# Mutating a minibinder against the ribonuclease VapC

The starting design was an 84-residue helical minibinder, set against VapC, a ribonuclease from TACK group archaea.

Target: MVVVETDILVSLILSTEKHHREVVEIVKRVRPLALSPYSLVELDLLVSSRRIVVRDLEQFYRELSELLEFYGIRVLTPSPSHLAIAQSLRERYSITYFDSLHAATAIAQRDTLASYDRSYSRIEELRWIYPAKLLVESP

Starting binder: QERERREAERRALRALARRARRKLRRLREELAKRAAGGGDDEELEEEIEEMEDFIDEAEERVFEWLAEYIDPESRRRARRRRRR

Co-folded model of the target and the binder:
Amino acid sequence: MVVVETDILVSLILSTEKHHREVVEIVKRVRPLALSPYSLVELDLLVSSRRIVVRDLEQFYRELSELLEFYGIRVLTPSPSHLAIAQSLRERYSITYFDSLHAATAIAQRDTLASYDRSYSRIEELRWIYPAKLLVESP
Amino acid sequence: QERERREAERRALRALARRARRKLRRLREELAKRAAGGGDDEELEEEIEEMEDFIDEAEERVFEWLAEYIDPESRRRARRRRRR
């Protein structure tokens, strides 16, 4: 299974993002996809800090829920084990708080993380793929 | 009332598009079987193209509905990319 995080989520929902068209193709063609549960919190922080400006928060999140359901993107369940793994990752690698949680989620699931952030490639325990490669022959 | 009607129409289109995607998968399987037999599949190919067009339009609408609540020009300034 392929796990995506906040960068793909934002690229999906904002048509002005550099990778928007590519991410739309990914969600149409790559199944099954899962979403890091911590991306919902990270997105909410982007919205509350007005890095993403939303006019009607309740309706925006209701439509987001419908979009995820429409493409069958499963939001994974948070776990204390993710927090433990993320802490270990931050002690060993130069990665941010949320990136450590996304990586920890994929590691715990034994899944591949897809993200445009190449810094994930430094994490030895993590299977990471650059998103464009999902549209080429699968590994 | 207007909001309720709009939401019902949106739910209906999503449902139709999901059903159309399932049917498209079946039509593509049928086309593959007929190709193995060397038959003329023009009617089936046209049905597939019509279904693909419908699904494409429905998917564009789904993204537009989400974008409706995002203000791409909210900063009353040049478009800007959000890095995070």

The binder's first helix laid R14, A17, R18 and R21 against target F70, while R10 and R14 formed salt bridges with target E63. Its second helix placed E59 by target K28, and F63 and L66 on a largely hydrophobic surface. Around that helix's end, E68, Y69 and D71 made backbone hydrogen bonds to a target loop at V53 and R55.

All structures here are predictions, and each effect comes from comparing computed interfaces rather than from measurement. Every mutation is in the binder and was made on the best design so far.

## F63K

F63, on the second helix, rested on target L12, V24, L67 and Y71. For binding, lysine here was predicted to be detrimental. The mutant could not be placed reliably, probably because a charged group is costly to bury in such a hydrophobic patch.

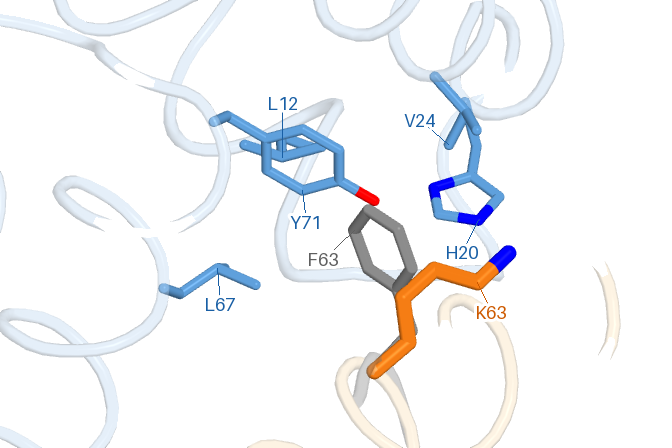
F63K near target L12, H20, V24, L67 and Y71, with the old side chain in gray, the new one in orange and target residues in blue. Each close-up shows one of several predicted models, with close polar atoms joined by dashes; the text counts only contacts that most of the models share.

## E68I

E68, late in the second helix, made a backbone hydrogen bond to target R55. In the E68I mutant, the predicted hold was weaker, and the binder's position uncertain. Isoleucine has the same backbone groups, so that contact alone does not explain the loss.

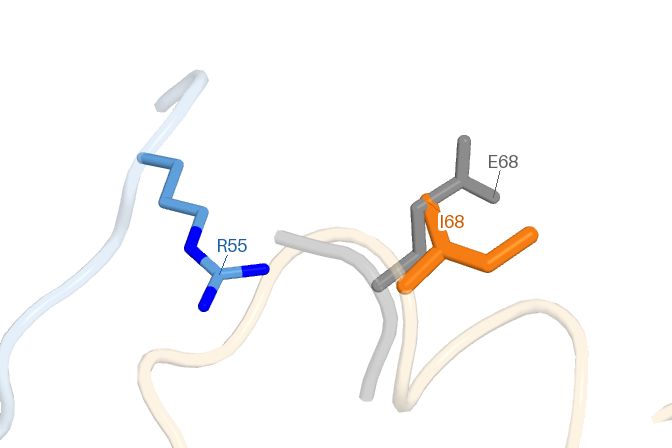
E68I beside target R55.

## D56L, L66P, Y69W and R82A

On the second helix, D56 grazed target K28, L66 touched target I13, F60, E63 and L64, and Y69 bonded to target R55 while lying on target D56, Q59, F60 and E63. R82, in the tail, had no lasting partner.

Compared with the starting design, predicted binding was far worse, and no dependable arrangement emerged. The helix-breaking proline is a natural suspect, though it was never tried alone.

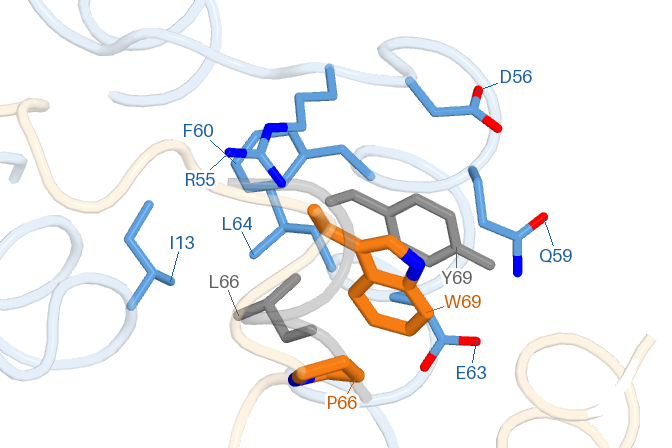
L66P and Y69W among target I13, R55, F60, E63 and L64.

## E59L

E59, on the second helix, formed a salt bridge with target K28 and leaned on target F70 and Y71. Leucine here sent predicted binding sharply down, leaving the complex poorly defined. Losing the charge pair may have mattered in this setting.

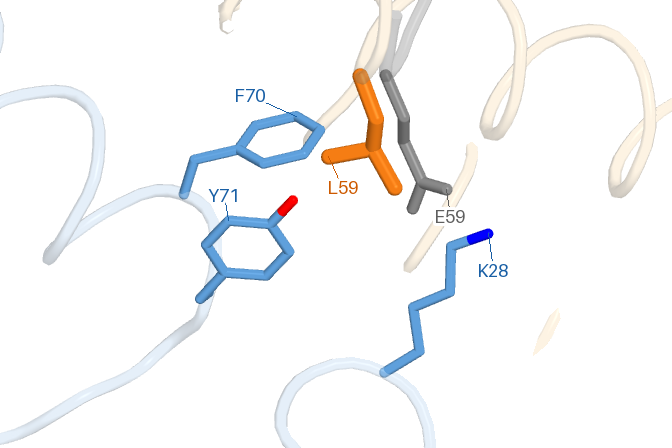
E59L near target K28, F70 and Y71.

## V62F

V62, on the second helix, only just reached target L67 and F70. The V62F mutant looked like a far better binder in the prediction and became the best design so far.

The new ring packed against target F70, plausibly filling space that valine left open. Binder E59 also gained a hydrogen bond to target Y71, and binder I70 reached target I13.

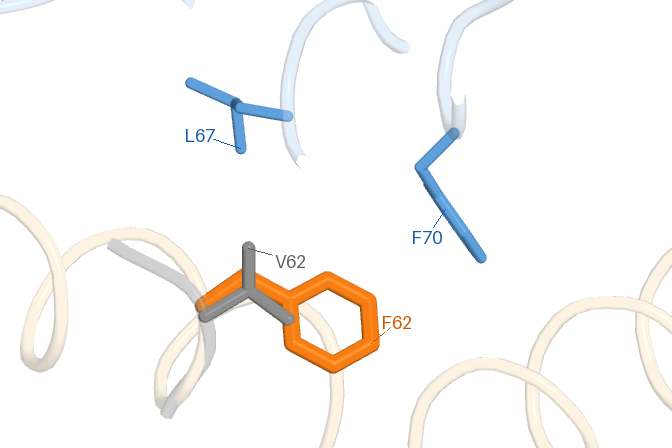
V62F beside target L67 and F70.

## R14K, S74P, R79A and R80Q

R14 paired with target E63 and touched target E66. S74, on the third helix, hydrogen-bonded to the backbone of target V53. In the tail, R79 paired with target E17, while R80 had no consistent contact.

The set was predicted to be highly detrimental to binding, with no trustworthy placement. Removing the serine hydroxyl and the R79 charge could have contributed, but their effects cannot be separated from the rest.

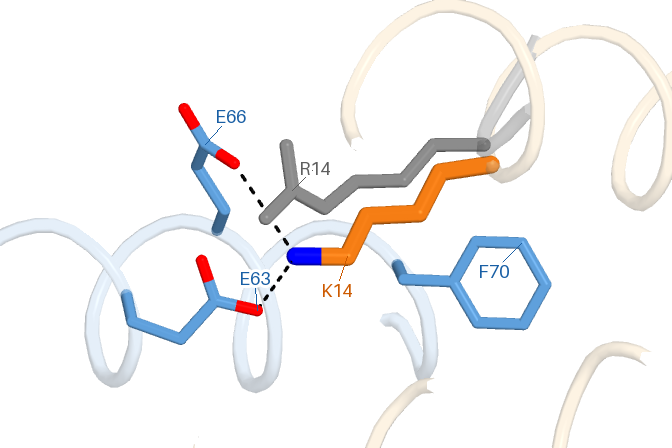
R14K near target E63, E66 and F70.

## R21Q, F62Y, L66M and D71H

R21 and F62 both touched target F70, with R21 also bonding to the backbone of target K28 and sitting near target R31. L66 lay on target I13, F60, E63 and L64, and D71, in a loop, paired backbones with target V53.

This mutant's modelled hold was much weaker. Yet M66 and H71 kept the old contacts, Q21 bonded to the backbone of target F70, and Y62 touched target E66, L67 and F70. Binder R18 left target F70 and binder I70 left target I13, but the contacts offer no clear culprit.

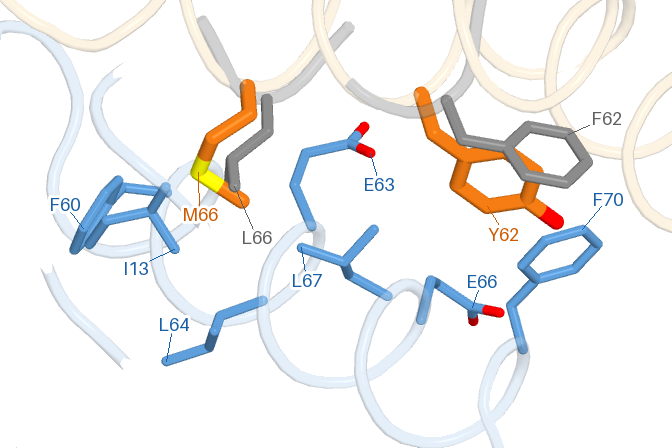
F62Y and L66M among target I13, F60, L64, L67 and F70.

## R3I, E59L, E68D and R75Y

R3, early in the first helix, sat near the like-charged target R62. E59 engaged target K28, F70 and Y71, E68 bonded to target R55, and R75, on the third helix, touched target T16.

Against the V62F design, computed binding came out far worse, and the binder found no convincing position. E59L had been damaging alone and may have been so again.

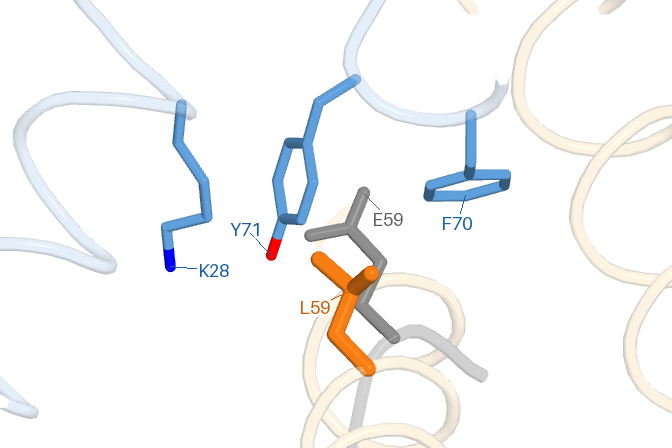
E59L with target K28, F70 and Y71.

## R14K

R14, on the first helix, formed a salt bridge with target E63 and rested on target E66. With lysine alone substituted, predicted binding fell steeply.

K14 paired with both glutamates, so the local contacts do not account for the drop. Farther off, binder E59 lost its hydrogen bond to target Y71, and binder R77 came near the like-charged target R50.

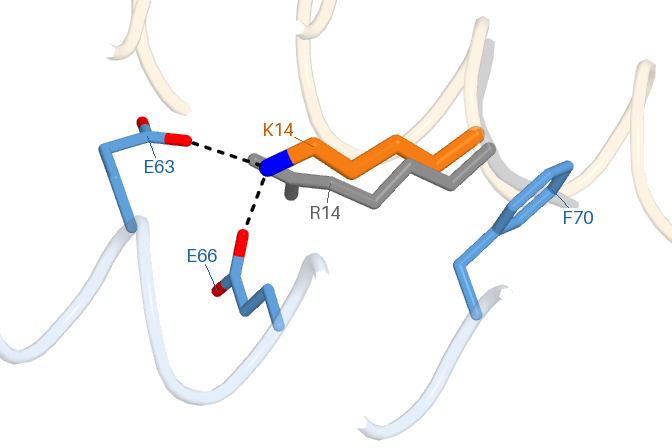
R14K near target E63, E66 and F70.

## R3T, R18L, F62I and F63V

R3 lay near target R62, R18 and F62 touched target F70, and F63 covered target L12, V24, L67 and Y71. As modelled, this mutant looked like a much poorer binder.

T3 made no regular contact. L18 and I62 still met target F70, but V63 no longer reached target V24 or L67, and the hydrogen bonds from binder E59 and E68 disappeared. Smaller, beta-branched residues at 62 and 63 may have filled the surface less well, though neither was tested alone.

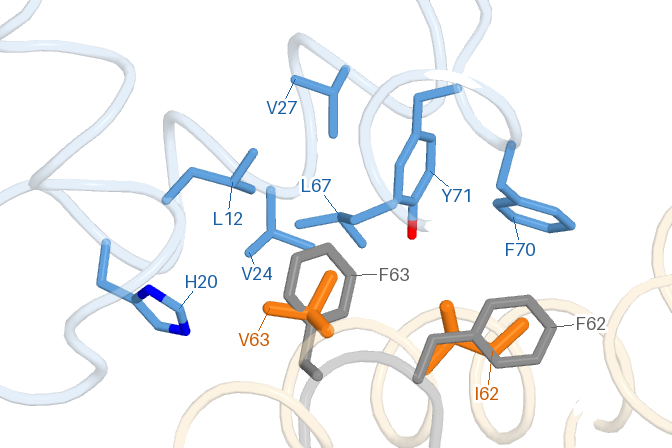
F62I and F63V among target L12, V24, L67, F70 and Y71.

## R14Y, A17V, E59N and R80Y

R14 paired with target E63, A17 touched target F70, E59 engaged target K28, F70 and Y71, and R80 had no settled partner. For binding, the combination was predicted to be harmful.

The binder sat differently: Y14 touched target E63, V17 lost contact, N59 met target L67, and Y80 brushed target D7 and L46. With the whole arrangement shifted, no single mutation can be blamed.

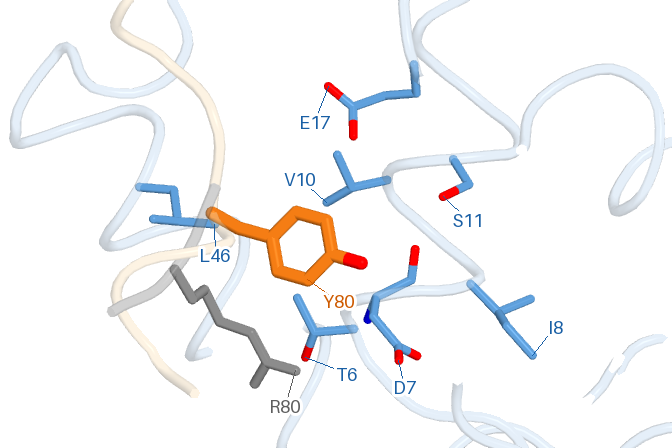
R80Y near target D7, S11, E17 and L46.

## E59K

E59 paired with target K28, hydrogen-bonded to target Y71 and touched target F70. In the E59K mutant, the predicted grip was far weaker, and the placement unreliable. A positive charge near target K28 and R31 may have been more than this version of the interface could accommodate.

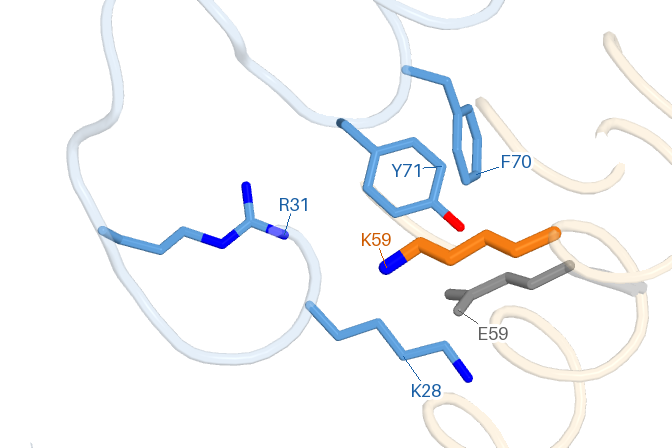
E59K near target K28, R31, F70 and Y71.

## R14K, R18W, E59K and F63L

R14 contacted target E63 and E66, and R18 touched target F70. E59 engaged target K28, F70 and Y71, while F63 covered target L12, V24, L67 and Y71. Set against the V62F design, predicted binding was far better, making this the best design so far.

W18 spread over target E66, E69 and F70 and hydrogen-bonded to E66. K14 paired with target E63 and E66. K59 packed on target F70 and Y71, with a backbone hydrogen bond to Y71, despite the nearby target R31. L63 kept target L12 and L67, and binder I55 joined the cluster around target F70.

Both lysines had been very harmful alone, so their effects evidently depended on context. Broader packing around target F70 may have compensated, but neither R18W nor F63L was isolated.

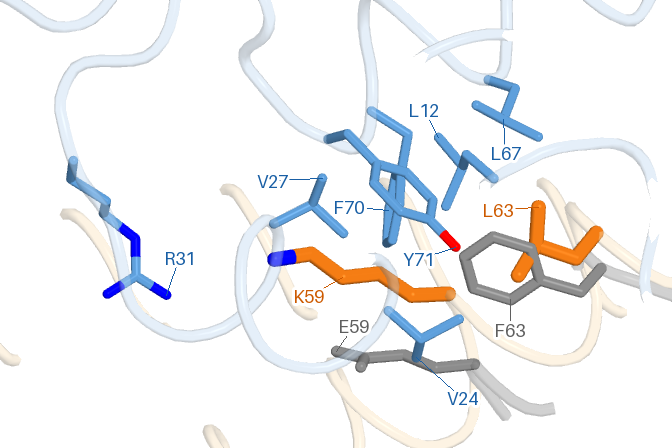
E59K and F63L among target L12, R31, L67, F70 and Y71.

## R28Q

R28, on the first helix, sat near the like-charged target R31. Glutamine left predicted binding essentially flat and made no persistent contact, suggesting that the repulsion had cost little. The mutation was not kept.

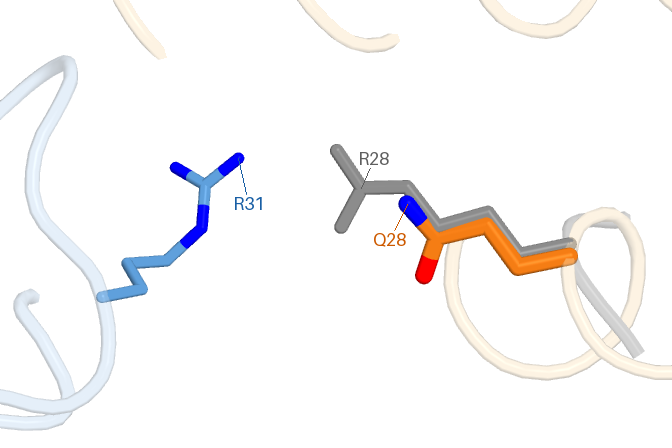
R28Q near target R31.

## E60R

E60, on the second helix, formed a salt bridge with target K28. In the prediction, E60R looked like neither a better nor a worse binder, and it was set aside. R60 merely skimmed target Y71, so the bridge was probably dispensable.

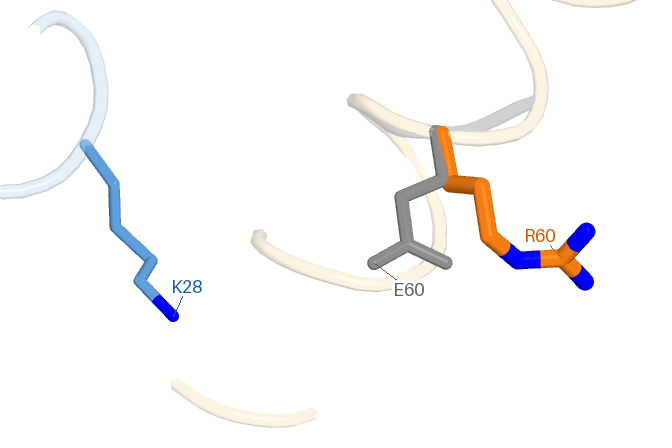
E60R beside target K28.

## A67M

A67, on the second helix, had no stable contact with the target. Methionine was predicted to be neutral for binding and was not carried forward. It reached target S15, and binder I70 regained target I13, but binder W65 lost target E63, so gains and losses may have cancelled.

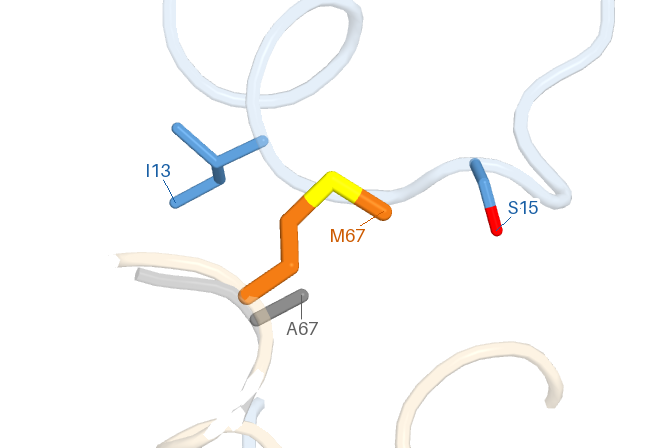
A67M near target I13 and S15.

## E42P

E42 lay early in the second helix, away from the target. In the E42P mutant, the computed hold was about the same, and the change was dropped. P42 also made no contact, and its distance from the interface probably explains why proline was tolerated.

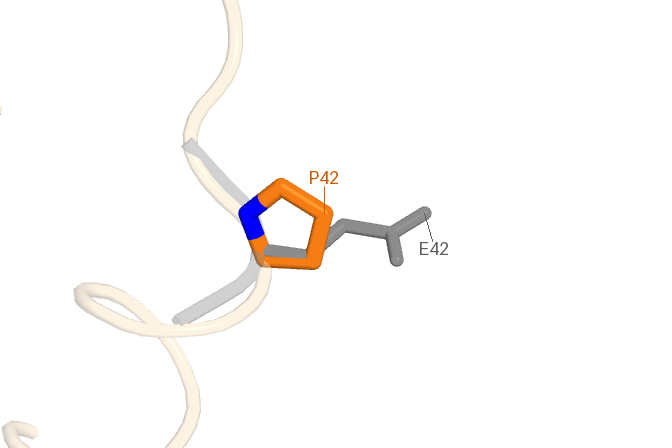
E42P, with no target residue close enough to be drawn.

## W18F, R21L, R75A and R80Q

W18 covered target E66, E69 and F70, hydrogen-bonding to E66, and R21 touched target F70 and bonded to its backbone. R75 rested on target T16, and R80 grazed target D7. Compared with the best design so far, predicted binding was roughly equivalent, and the set was not adopted.

F18 and L21 stayed on target F70 without the hydrogen bonds, A75 still touched target T16, and Q80 lost contact. Packing may matter more here than those bonds, although a restored salt bridge between binder R10 and target E63 could have offset a loss.

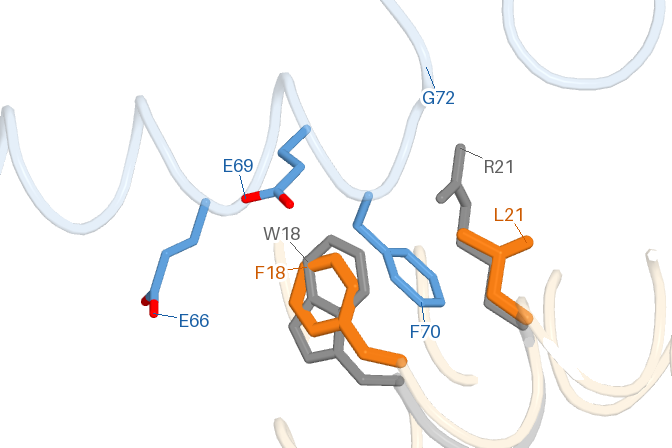
W18F and R21L near target E66, E69, F70 and G72.

## The final design

The best design overall carried V62F together with R14K, R18W, E59K and F63L. It was predicted to bind far better than the start, with a confidently modelled interface.

Final binder: QERERREAERRALKALAWRARRKLRRLREELAKRAAGGGDDEELEEEIEEMEDFIDEAKERFLEWLAEYIDPESRRRARRRRRR

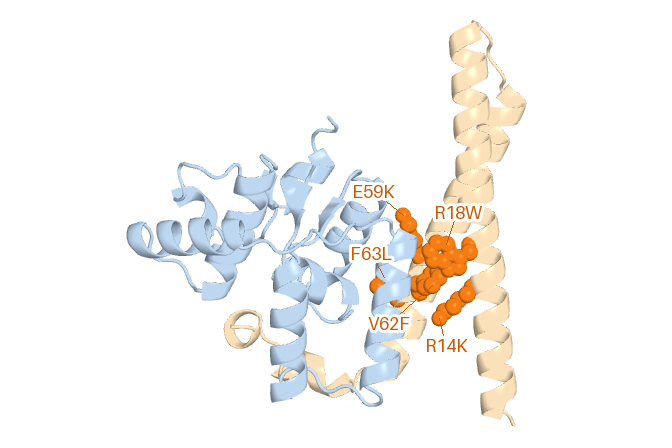
The final complex, with the target in pale blue, the binder in pale orange and side chains that differ from the start as orange spheres.

## What this target wants from a binder

The predictions favor generous packing around target F70. Phenylalanine at binder position 62 has the clearest support, joined by an aromatic residue at 18 and by A17, I55, A58 and a long side chain at 21. Position 63 suits leucine or phenylalanine against target L12 and L67, rather than lysine.

Binder L66, Y69 and I70 cover the patch around target F60, while E68, Y69 and D71 hold the target loop through backbone hydrogen bonds. These appear worth preserving, although only E68 was changed alone. A positive residue at 14 complements target E63 and E66, but lysine there or at 59 was favored only as part of the combination with W18 and L63.

The predictions argue against leucine at 59, isoleucine at 68 and, less certainly, proline within the contact regions. Positions 28, 42, 60 and 67 tolerated the changes tried but offered no predicted gain.